User: The target is a DUF1653 domain-containing protein from Pseudomonadaceae.

Target sequence: MTTLTELAQHIAQLYPLRDKRVGKRYRVVGELAGMTELEELSGEPRYIRTLALRDRQHWDFMQPMS

Starting antibody Fv, with heavy (HC) and light (LC) chains each numbered sequentially: VH: EVQLVQSGAEVKKPGESLKISCKGSGYSSNFYWMGWVRQMPGKGLEWMGDIFMYLVVAYYSEKFKVQVTISADKSISTAYLQWSSLKASDTAMYYCARGDYRLSGAMDYWGQGTLVTVSS VL: DIVMTQTPLSLSVTPGQPASISCRSSQSLVDSDGDNYLHWYLQKPGQSPQLLIYEASKRFEGVPDRFSGSGSGTDFTLKISRVEAEDVGVYYCMQSFTDPLTFGQGTKVEIK

Predicted structure:
């Protein structure tokens, strides 16, 4: 059984991109023509302008340093 | 170990083109920004722009947006800075640096620099 | 653009003495989580810049604990508790809160 802390760390590794306004986590699925497809843990897609990923005040991002 | 290795020094004449490179190694992820920073002789540091290596999308300082092109080949972890027509005022040291979201955009590793000299 | 202002621009220090460098931003660098998007770099003579402090107060890996950062919002300070010969160079603050990324003018630290 995984503790809640261990589960949260595992989710952050698989879905490293966070929308800071709502706290939801995403992974980047792909990019085409200036649009980026994200996937939520539920499998639900989200589409954003690729340039929006630059907004560090609304998006943060967790990935292992190694 | 993380390393950023830049292409060698360049001596050019005004009007010539130039493309310099920055190759990263010692890490397995392209999920970072590779930035370019100019340092004119005897001056401070100036951010020119960066490129998100995972998606190969460049962002520019407005000052440099028309003057340079930032590109990358993510298959070899290499970013490029390119001029179509150099000017004497482009004489400077150019650094690449890796920007990391986990450090709130701090540039954690830097290349050794590429000195570009543009003179007649 | 966020203007970053460092003081002093030059500092001459006896080895073993403390040094303090101020960085002031033209607008707040703290986000809703309380994180400050202010970072400190050292450029030693003839070398590339190297990261010392990120998020105002966090030491980067391998940075000696004689380096410390403090401040929040618009006023930030880098302190060196006991300056060593290897600490000479130019110190820069940089903000990553909003584009374009901007650096302070630099503070040159020399040993007497």
């Amino acid at each position: 059984m995984t503790t809640l802390t261990e589960l949260a760390q595992h989710i952050a590794q698989l879905y490293p991109l966070r929308d800071k306004r709502v706290g939801k986590r995403y992974r980047v699925v792909g990019e085409l023509a200036g649009m980026t497809e994200l996937e939520e843990l539920s499998g639900e897609p989200r589409y954003i302008r690729t340039l929006a990923l630059r907004d560090r005040q609304h998006w943060d991002f967790m990935q292992p340093m190694s | 170990e993380v390393q950023l290795v830049q292409s060698g020094a360049e001596v050019k004449k005004p009007g010539e083109s130039l493309k310099i490179s920055c190759k990263g190694s010692g890490y397995s992820s392209n999920f970072y920004w590779m930035g370019w920073v100019r340092q004119m002789p005897g001056k401070g540091l100036e951010w020119m722009g960066d490129i998100f290596m995972y998606l190969v999308v460049a962002y520019y300082s407005e000052k440099f947006k028309v003057q340079v092109t930032i590109s990358a080949d993510k298959s070899i972890s290499t970013a490029y800075l390119q001029w179509s027509s150099l000017k004497a005022s482009d004489t400077a040291m150019y650094y690449c640096a890796r920007g990391d979201y986990r450090l709130s955009g701090a540039m954690d590793y830097w290349g050794q620099g590429t000195l570009v000299t543009v003179s007649s | 653009d966020i203007v970053m202002t460092q003081t002093p621009l030059s500092l001459s220090v006896t080895p073993g003495q403390p040094a303090s460098i101020s960085c002031r931003s033209s607008q707040s660098l703290v986000d809703s989580d309380g994180d400050n998007y202010l970072h400190w770099y050292l450029q030693k003579p003839g070398q590339s810049p190297q990261l010392l402090i990120y998020e105002a107060s966090k030491r980067f890996e391998g940075v000696p604990d004689r380096f410390s950062g403090s401040g929040s919002g618009t006023d930030f300070t880098l302190k060196i508790s006991r300056v060593e010969a290897e600490d000479v160079g130019v110190y820069y603050c940089m903000q990553s809160f909003t584009d374009p990324l901007t650096f302070g003018q630099g503070t040159k630290v020399e040993i007497k």

Expert: Every structure and outcome here comes from computation, not from an assay.

User: True or false: LC S96F would cost the binder some of its binding.

Expert: True, predicted binding drops. A small hydroxyl side chain in CDR-L3 becomes a bulky ring. Neither design is placed reliably on the target, so contacts cannot explain the loss. The starting design remains the baseline.

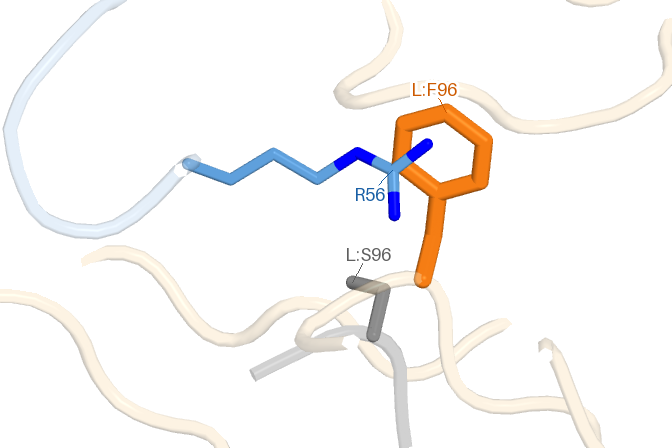
LC S96F near target Arg56, with the old side chain gray, the new one orange and target residues blue. Only one of the repeated predictions is pictured each time, with dashes for its possible hydrogen bonds; the text follows the consensus of the predictions, so the two can differ.

User: Is HC D50K harmful or helpful?

Expert: Harmful, the prediction says. This reverses a negative charge in CDR-H2. The target may prefer an acid here, though there is no dependable pose to show a partner. HC Asp50 stays.

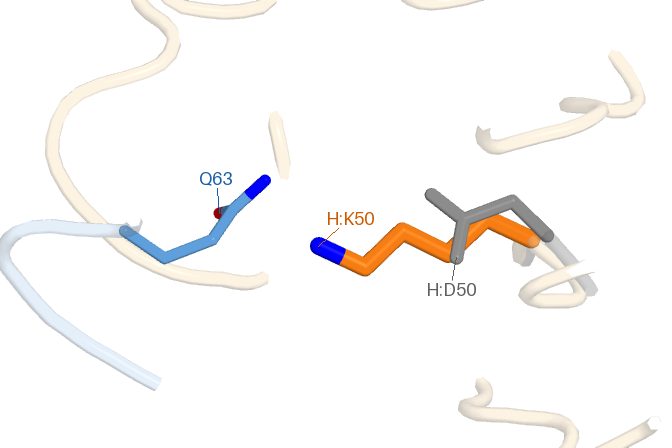
HC D50K with target Gln63, the old binder laid onto the new pose.

User: Could LC S96K cost the binder some of its grip?

Expert: Yes, the modelled grip loosens, with the pose still uncertain. Lysine and phenylalanine are both much larger than serine, so size may be the shared problem. The baseline stands.

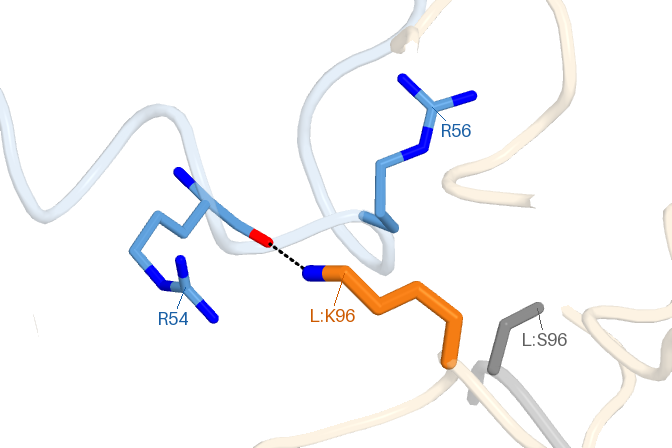
LC S96K with target Arg54 and Arg56.

User: After HC D50Y and HC Y101Q together, does binding go down?

Expert: Yes, it is predicted to go down. CDR-H2 trades an acid for a ring, and CDR-H3 trades a ring for an amide. No reliable contacts help separate their effects, and neither is kept.

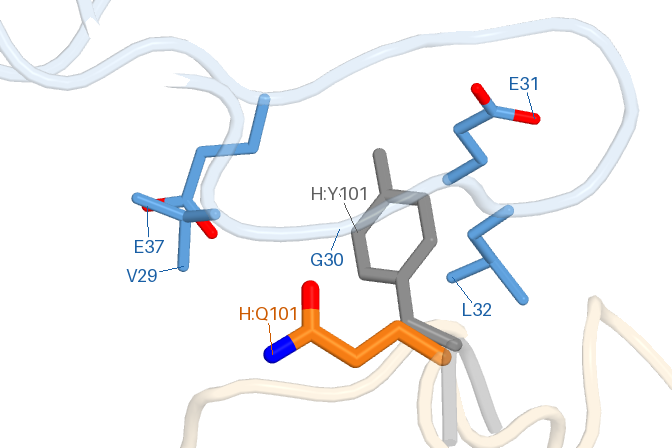
HC Y101Q with target Val29 to Leu32 and Glu37, the old binder laid onto the new pose.

User: Is the LC F97Y mutant expected to keep, gain or lose binding?

Expert: It is expected to keep about the same binding. An added hydroxyl on this CDR-L3 ring seems tolerated, although the pose remains unsettled. The baseline retains phenylalanine.

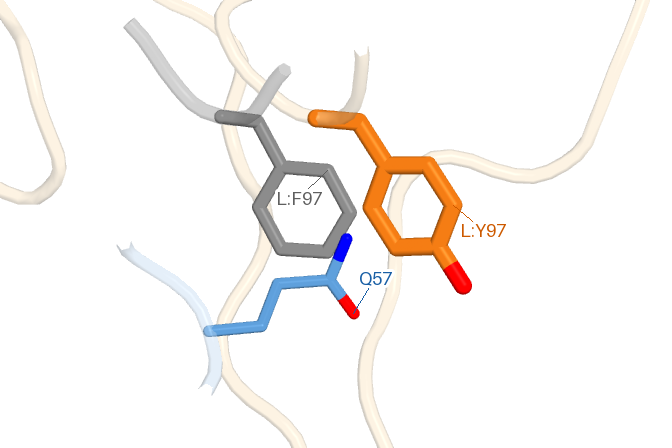
LC F97Y with target Gln57.

User: True or false: LC D31A with LC S96N would cost some binding.

Expert: True, computed binding weakens. CDR-L1 loses a negative charge while CDR-L3 gains an amide. Without a trustworthy pose the cause is unclear, and both are dropped.

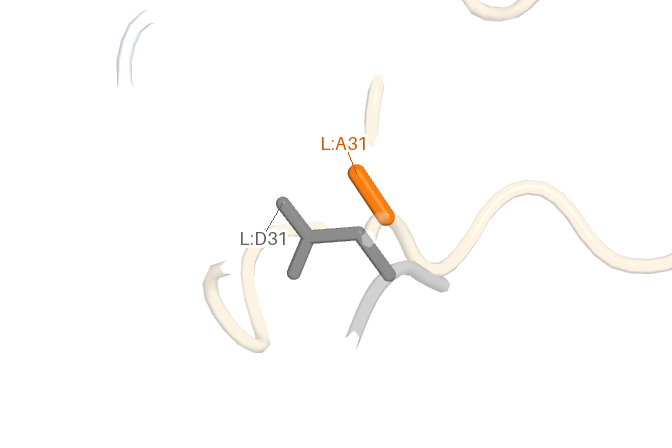
LC D31A, the old binder laid onto the new pose, with no target residue close enough to draw.

User: Is HC R102S harmful or helpful?

Expert: Helpful, by the prediction, and this mutant becomes the baseline. The binder now settles into a defined pose, with Ser102 of CDR-H3 grazing target Asp60, Phe61, Met62 and Gln63. Serine contributes little directly, so the gain probably comes from removing arginine's bulk or positive charge.

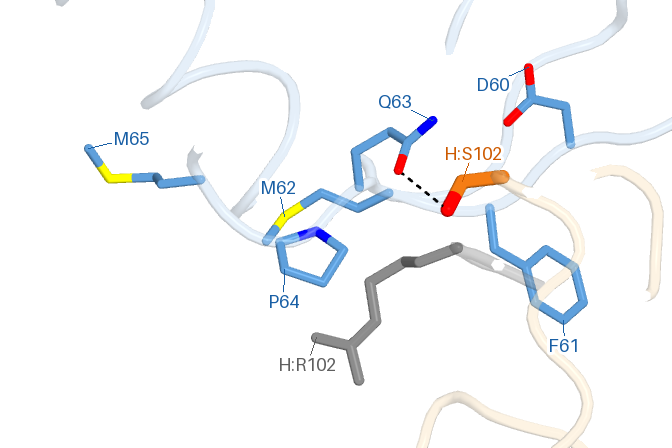
HC R102S beside the target stretch from Asp60 to Met65.

User: Could HC F52E with LC F97S cost the binder some grip?

Expert: Yes, the predicted grip loosens sharply. In the baseline, HC Phe52 rests against target Leu53 and Phe61, while LC Phe97 lies against target Gln57 and makes a backbone hydrogen bond to it. The mutant has no reliable pose. Replacing both rings with polar groups plausibly strips away useful packing, though either change could dominate. Both rings stay.

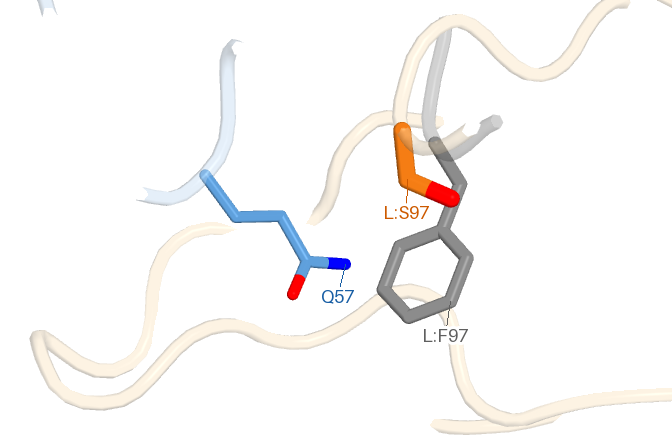
LC F97S with target Gln57.

User: After LC S96N alone, does binding go down?

Expert: Yes, modelled binding falls, so the baseline stands. The backbone of LC Ser96 hydrogen-bonds to target Arg56, and with asparagine the pose becomes uncertain. A backbone bond does not require serine, so the larger side chain may simply fit poorly in the present surroundings.

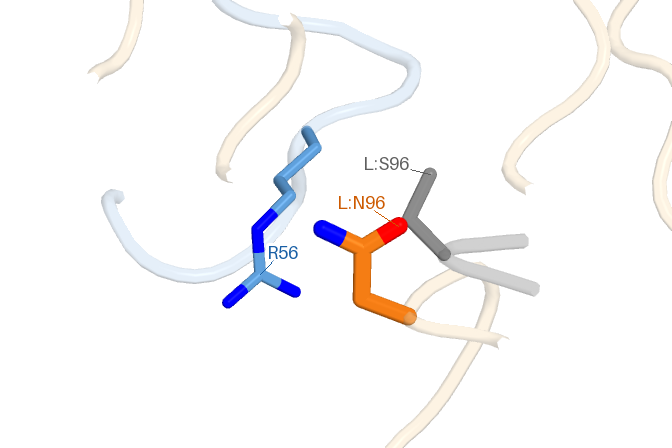
LC S96N with target Arg56.

User: Is HC L55F with HC Y101R expected to keep, gain or lose binding?

Expert: It is expected to lose a great deal. HC Leu55 sits against Val28 and Glu31 in the target's strand, while HC Tyr101 hydrogen-bonds to target Arg56 and leans on Arg56 and Phe61. The mutant cannot be placed with confidence. Phenylalanine may crowd the strand, or the new arginine may repel target Arg56. Neither is kept.

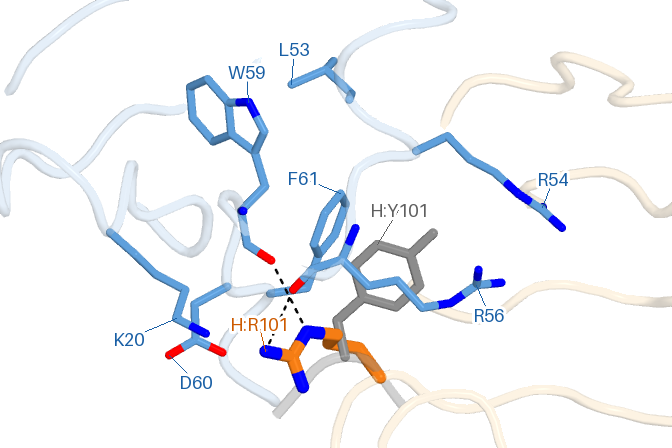
HC Y101R with target residues including Arg54, Arg56 and Phe61.

User: True or false: HC Y101G would cost some binding.

Expert: False; it gains predicted binding and becomes the baseline. The tyrosine's hydrogen bond and packing disappear, and glycine only brushes target Asp60 and Phe61. However, LC Tyr37 gains a hydrogen bond to the backbone of target Arg56. A smaller, more flexible CDR-H3 may let neighboring loops seat better, so a side chain with good contacts is not always worth keeping.

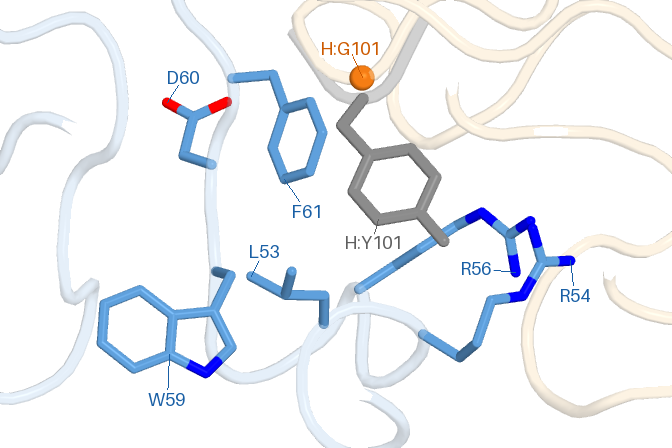
HC Y101G with target residues including Arg56, Asp60 and Phe61.

User: Is HC Y59F with LC S96N harmful or helpful?

Expert: Helpful, as modelled, and both join the baseline. HC Phe59 gives up tyrosine's hydrogen bond to the backbone of target Thr50 but still covers Leu51 and Arg54 on that helix. LC Asn96 makes a backbone hydrogen bond to target Arg56, which serine only skims in the previous baseline.

Elsewhere, LC Asp33 gains a salt bridge to target Arg18, LC Phe97 meets target Arg56, and HC Val57 moves from target Thr50 to Glu31. HC Phe31 loses contact with target Leu17, as does HC Trp33 with target Arg54. Neither change can take sole credit. Since LC S96N alone hurts an earlier baseline, its effect may depend on its neighbors.

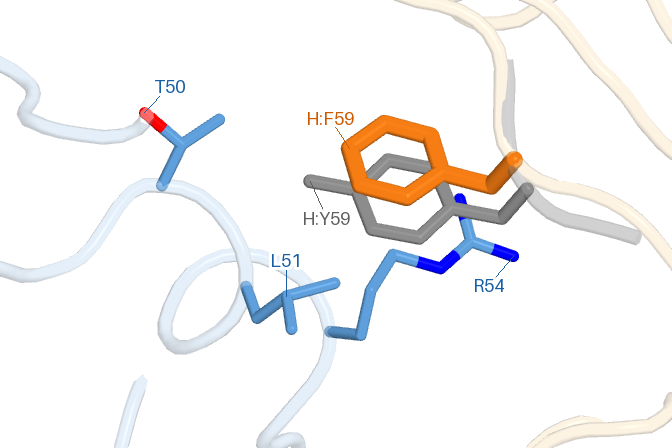
HC Y59F with target Thr50, Leu51 and Arg54.

User: Could HC F31M with LC D33W cost the binder some grip?

Expert: Yes, the computed grip loosens greatly. HC Phe31 nestles among target Pro16, Val28 and Phe61, whereas methionine meets target Leu32 in a shifted pose. LC Trp33 finds no stable partner, losing aspartate's salt bridge to target Arg18 along with its unfavorable closeness to Asp60. LC Phe97 also leaves target Arg56. The HC ring may anchor that hydrophobic patch, but the pair does not isolate it. Both changes are dropped.

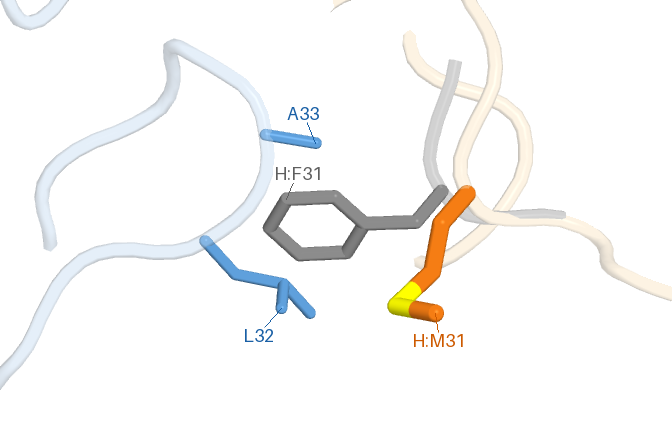
HC F31M with target Leu32 and Ala33, the old binder laid onto the new pose.

User: After HC G101D and LC D31E, does binding go down?

Expert: Yes, predicted binding falls steeply, and the baseline stands. HC Gly101 lightly touches target Phe61, and LC Asp31 forms a salt bridge with target Lys20; the mutant has no dependable pose. Aspartate may add unwelcome bulk and charge beside that ring, or glutamate's extra length may misplace the LC charge.

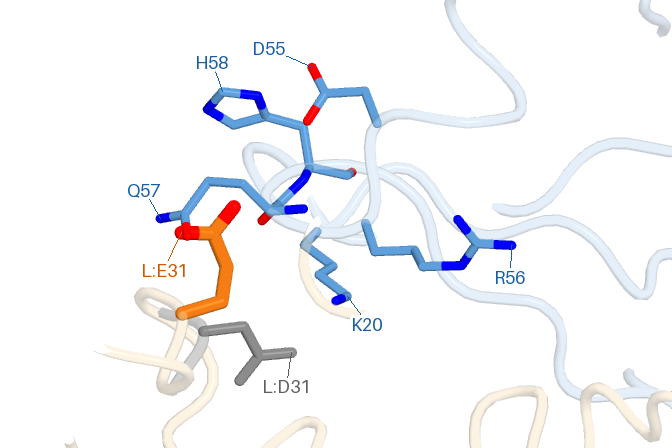
LC D31E with target Lys20 and Asp55 to His58, the mutant laid onto the earlier design's pose.

User: Is HC F59Y with HC D100P expected to keep, gain or lose binding?

Expert: It is expected to lose binding, so neither is kept. HC Tyr59 recovers its hydrogen bond to the backbone of target Thr50, and HC Pro100, like aspartate, just grazes target Gln63. HC Trp33 gains packing against target Leu53 and Arg54, and HC Asp50 against Arg54. Meanwhile HC Val57, LC Asp33 and LC Phe97 lose target Glu31, Arg18 and Arg56, respectively. The hydroxyl may encourage a poorer seating, or proline may constrain CDR-H3.

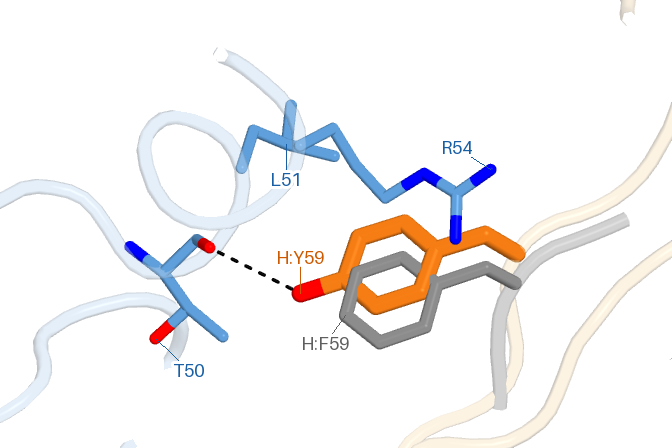
HC F59Y with target Thr50, Leu51 and Arg54.

User: True or false: HC R98T with HC G99E would cost some binding.

Expert: False; predicted binding rises greatly, and both enter the baseline. HC Glu99 forms a salt bridge with target Arg56, where glycine has no lasting contact. HC position 98 has no steady partner before or after.

HC Tyr27 gains a hydrogen bond to target Gln63 and packing against Pro64, and HC Ser28 pairs backbone to backbone with target Met65. In exchange, HC Tyr54 loses its hydrogen bond to the backbone of target Val28, and the LC salt bridges to target Arg18 and Lys20 disappear. The new charge pair is a plausible cause of the gain, but removing arginine may also reshape the loop.

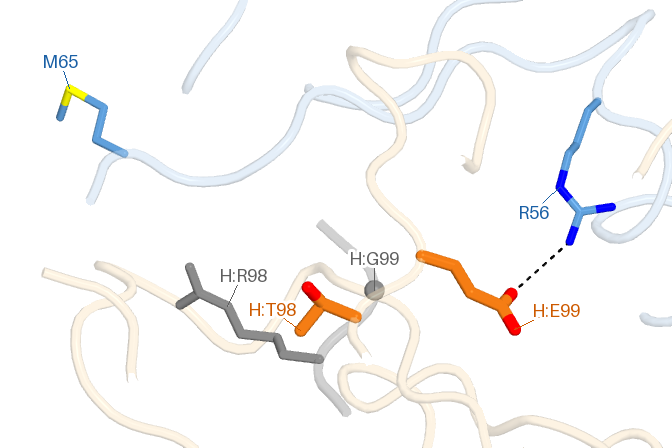
HC G99E and HC R98T with target Arg56 and Met65.

User: Which design is best overall?

Expert: This last baseline, which has a confidently modelled interface and far better predicted binding than the start. It carries HC Y59F, R98T, G99E, Y101G and R102S, plus LC S96N.

Final sequence: VH: EVQLVQSGAEVKKPGESLKISCKGSGYSSNFYWMGWVRQMPGKGLEWMGDIFMYLVVAFYSEKFKVQVTISADKSISTAYLQWSSLKASDTAMYYCATEDGSLSGAMDYWGQGTLVTVSS VL: DIVMTQTPLSLSVTPGQPASISCRSSQSLVDSDGDNYLHWYLQKPGQSPQLLIYEASKRFEGVPDRFSGSGSGTDFTLKISRVEAEDVGVYYCMQNFTDPLTFGQGTKVEIK

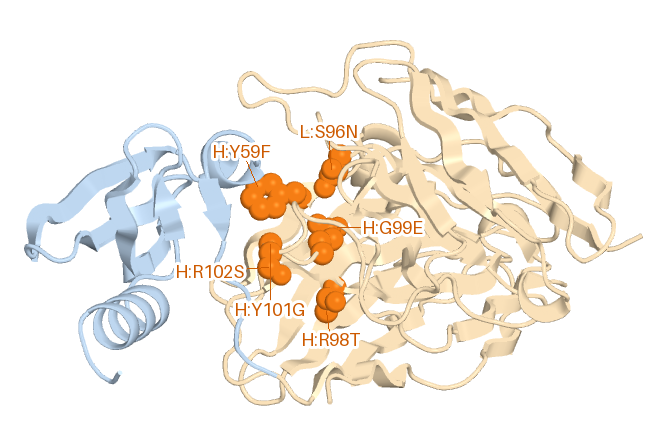
The final complex, target pale blue and binder pale orange, with side chains that differ from the start as orange spheres.

User: What does this target want from a binder?

Expert: The predictions favor acids facing target Arg54 and Arg56. HC Asp50 pairs with both, HC Glu99 with Arg56, and LC Asp99 with Arg54.

They also favor aromatic and hydrophobic packing. HC Phe31, Trp33 and Phe52 gather around target Phe61, HC Tyr54 and Leu55 cover target Val28, and HC Phe59 lies on the helix. LC Tyr37 and Phe97 meet target Gln57, while HC Tyr27 and Ser28 hold the target's tail from Gln63 to Met65.

The clearest evidence, from single changes, favors small residues at HC 101 and 102 and argues against lysine at HC 50 and phenylalanine or lysine at LC 96. Paired changes suggest, less firmly, avoiding charge at HC 101 and keeping the rings at HC 31, HC 52 and LC 97.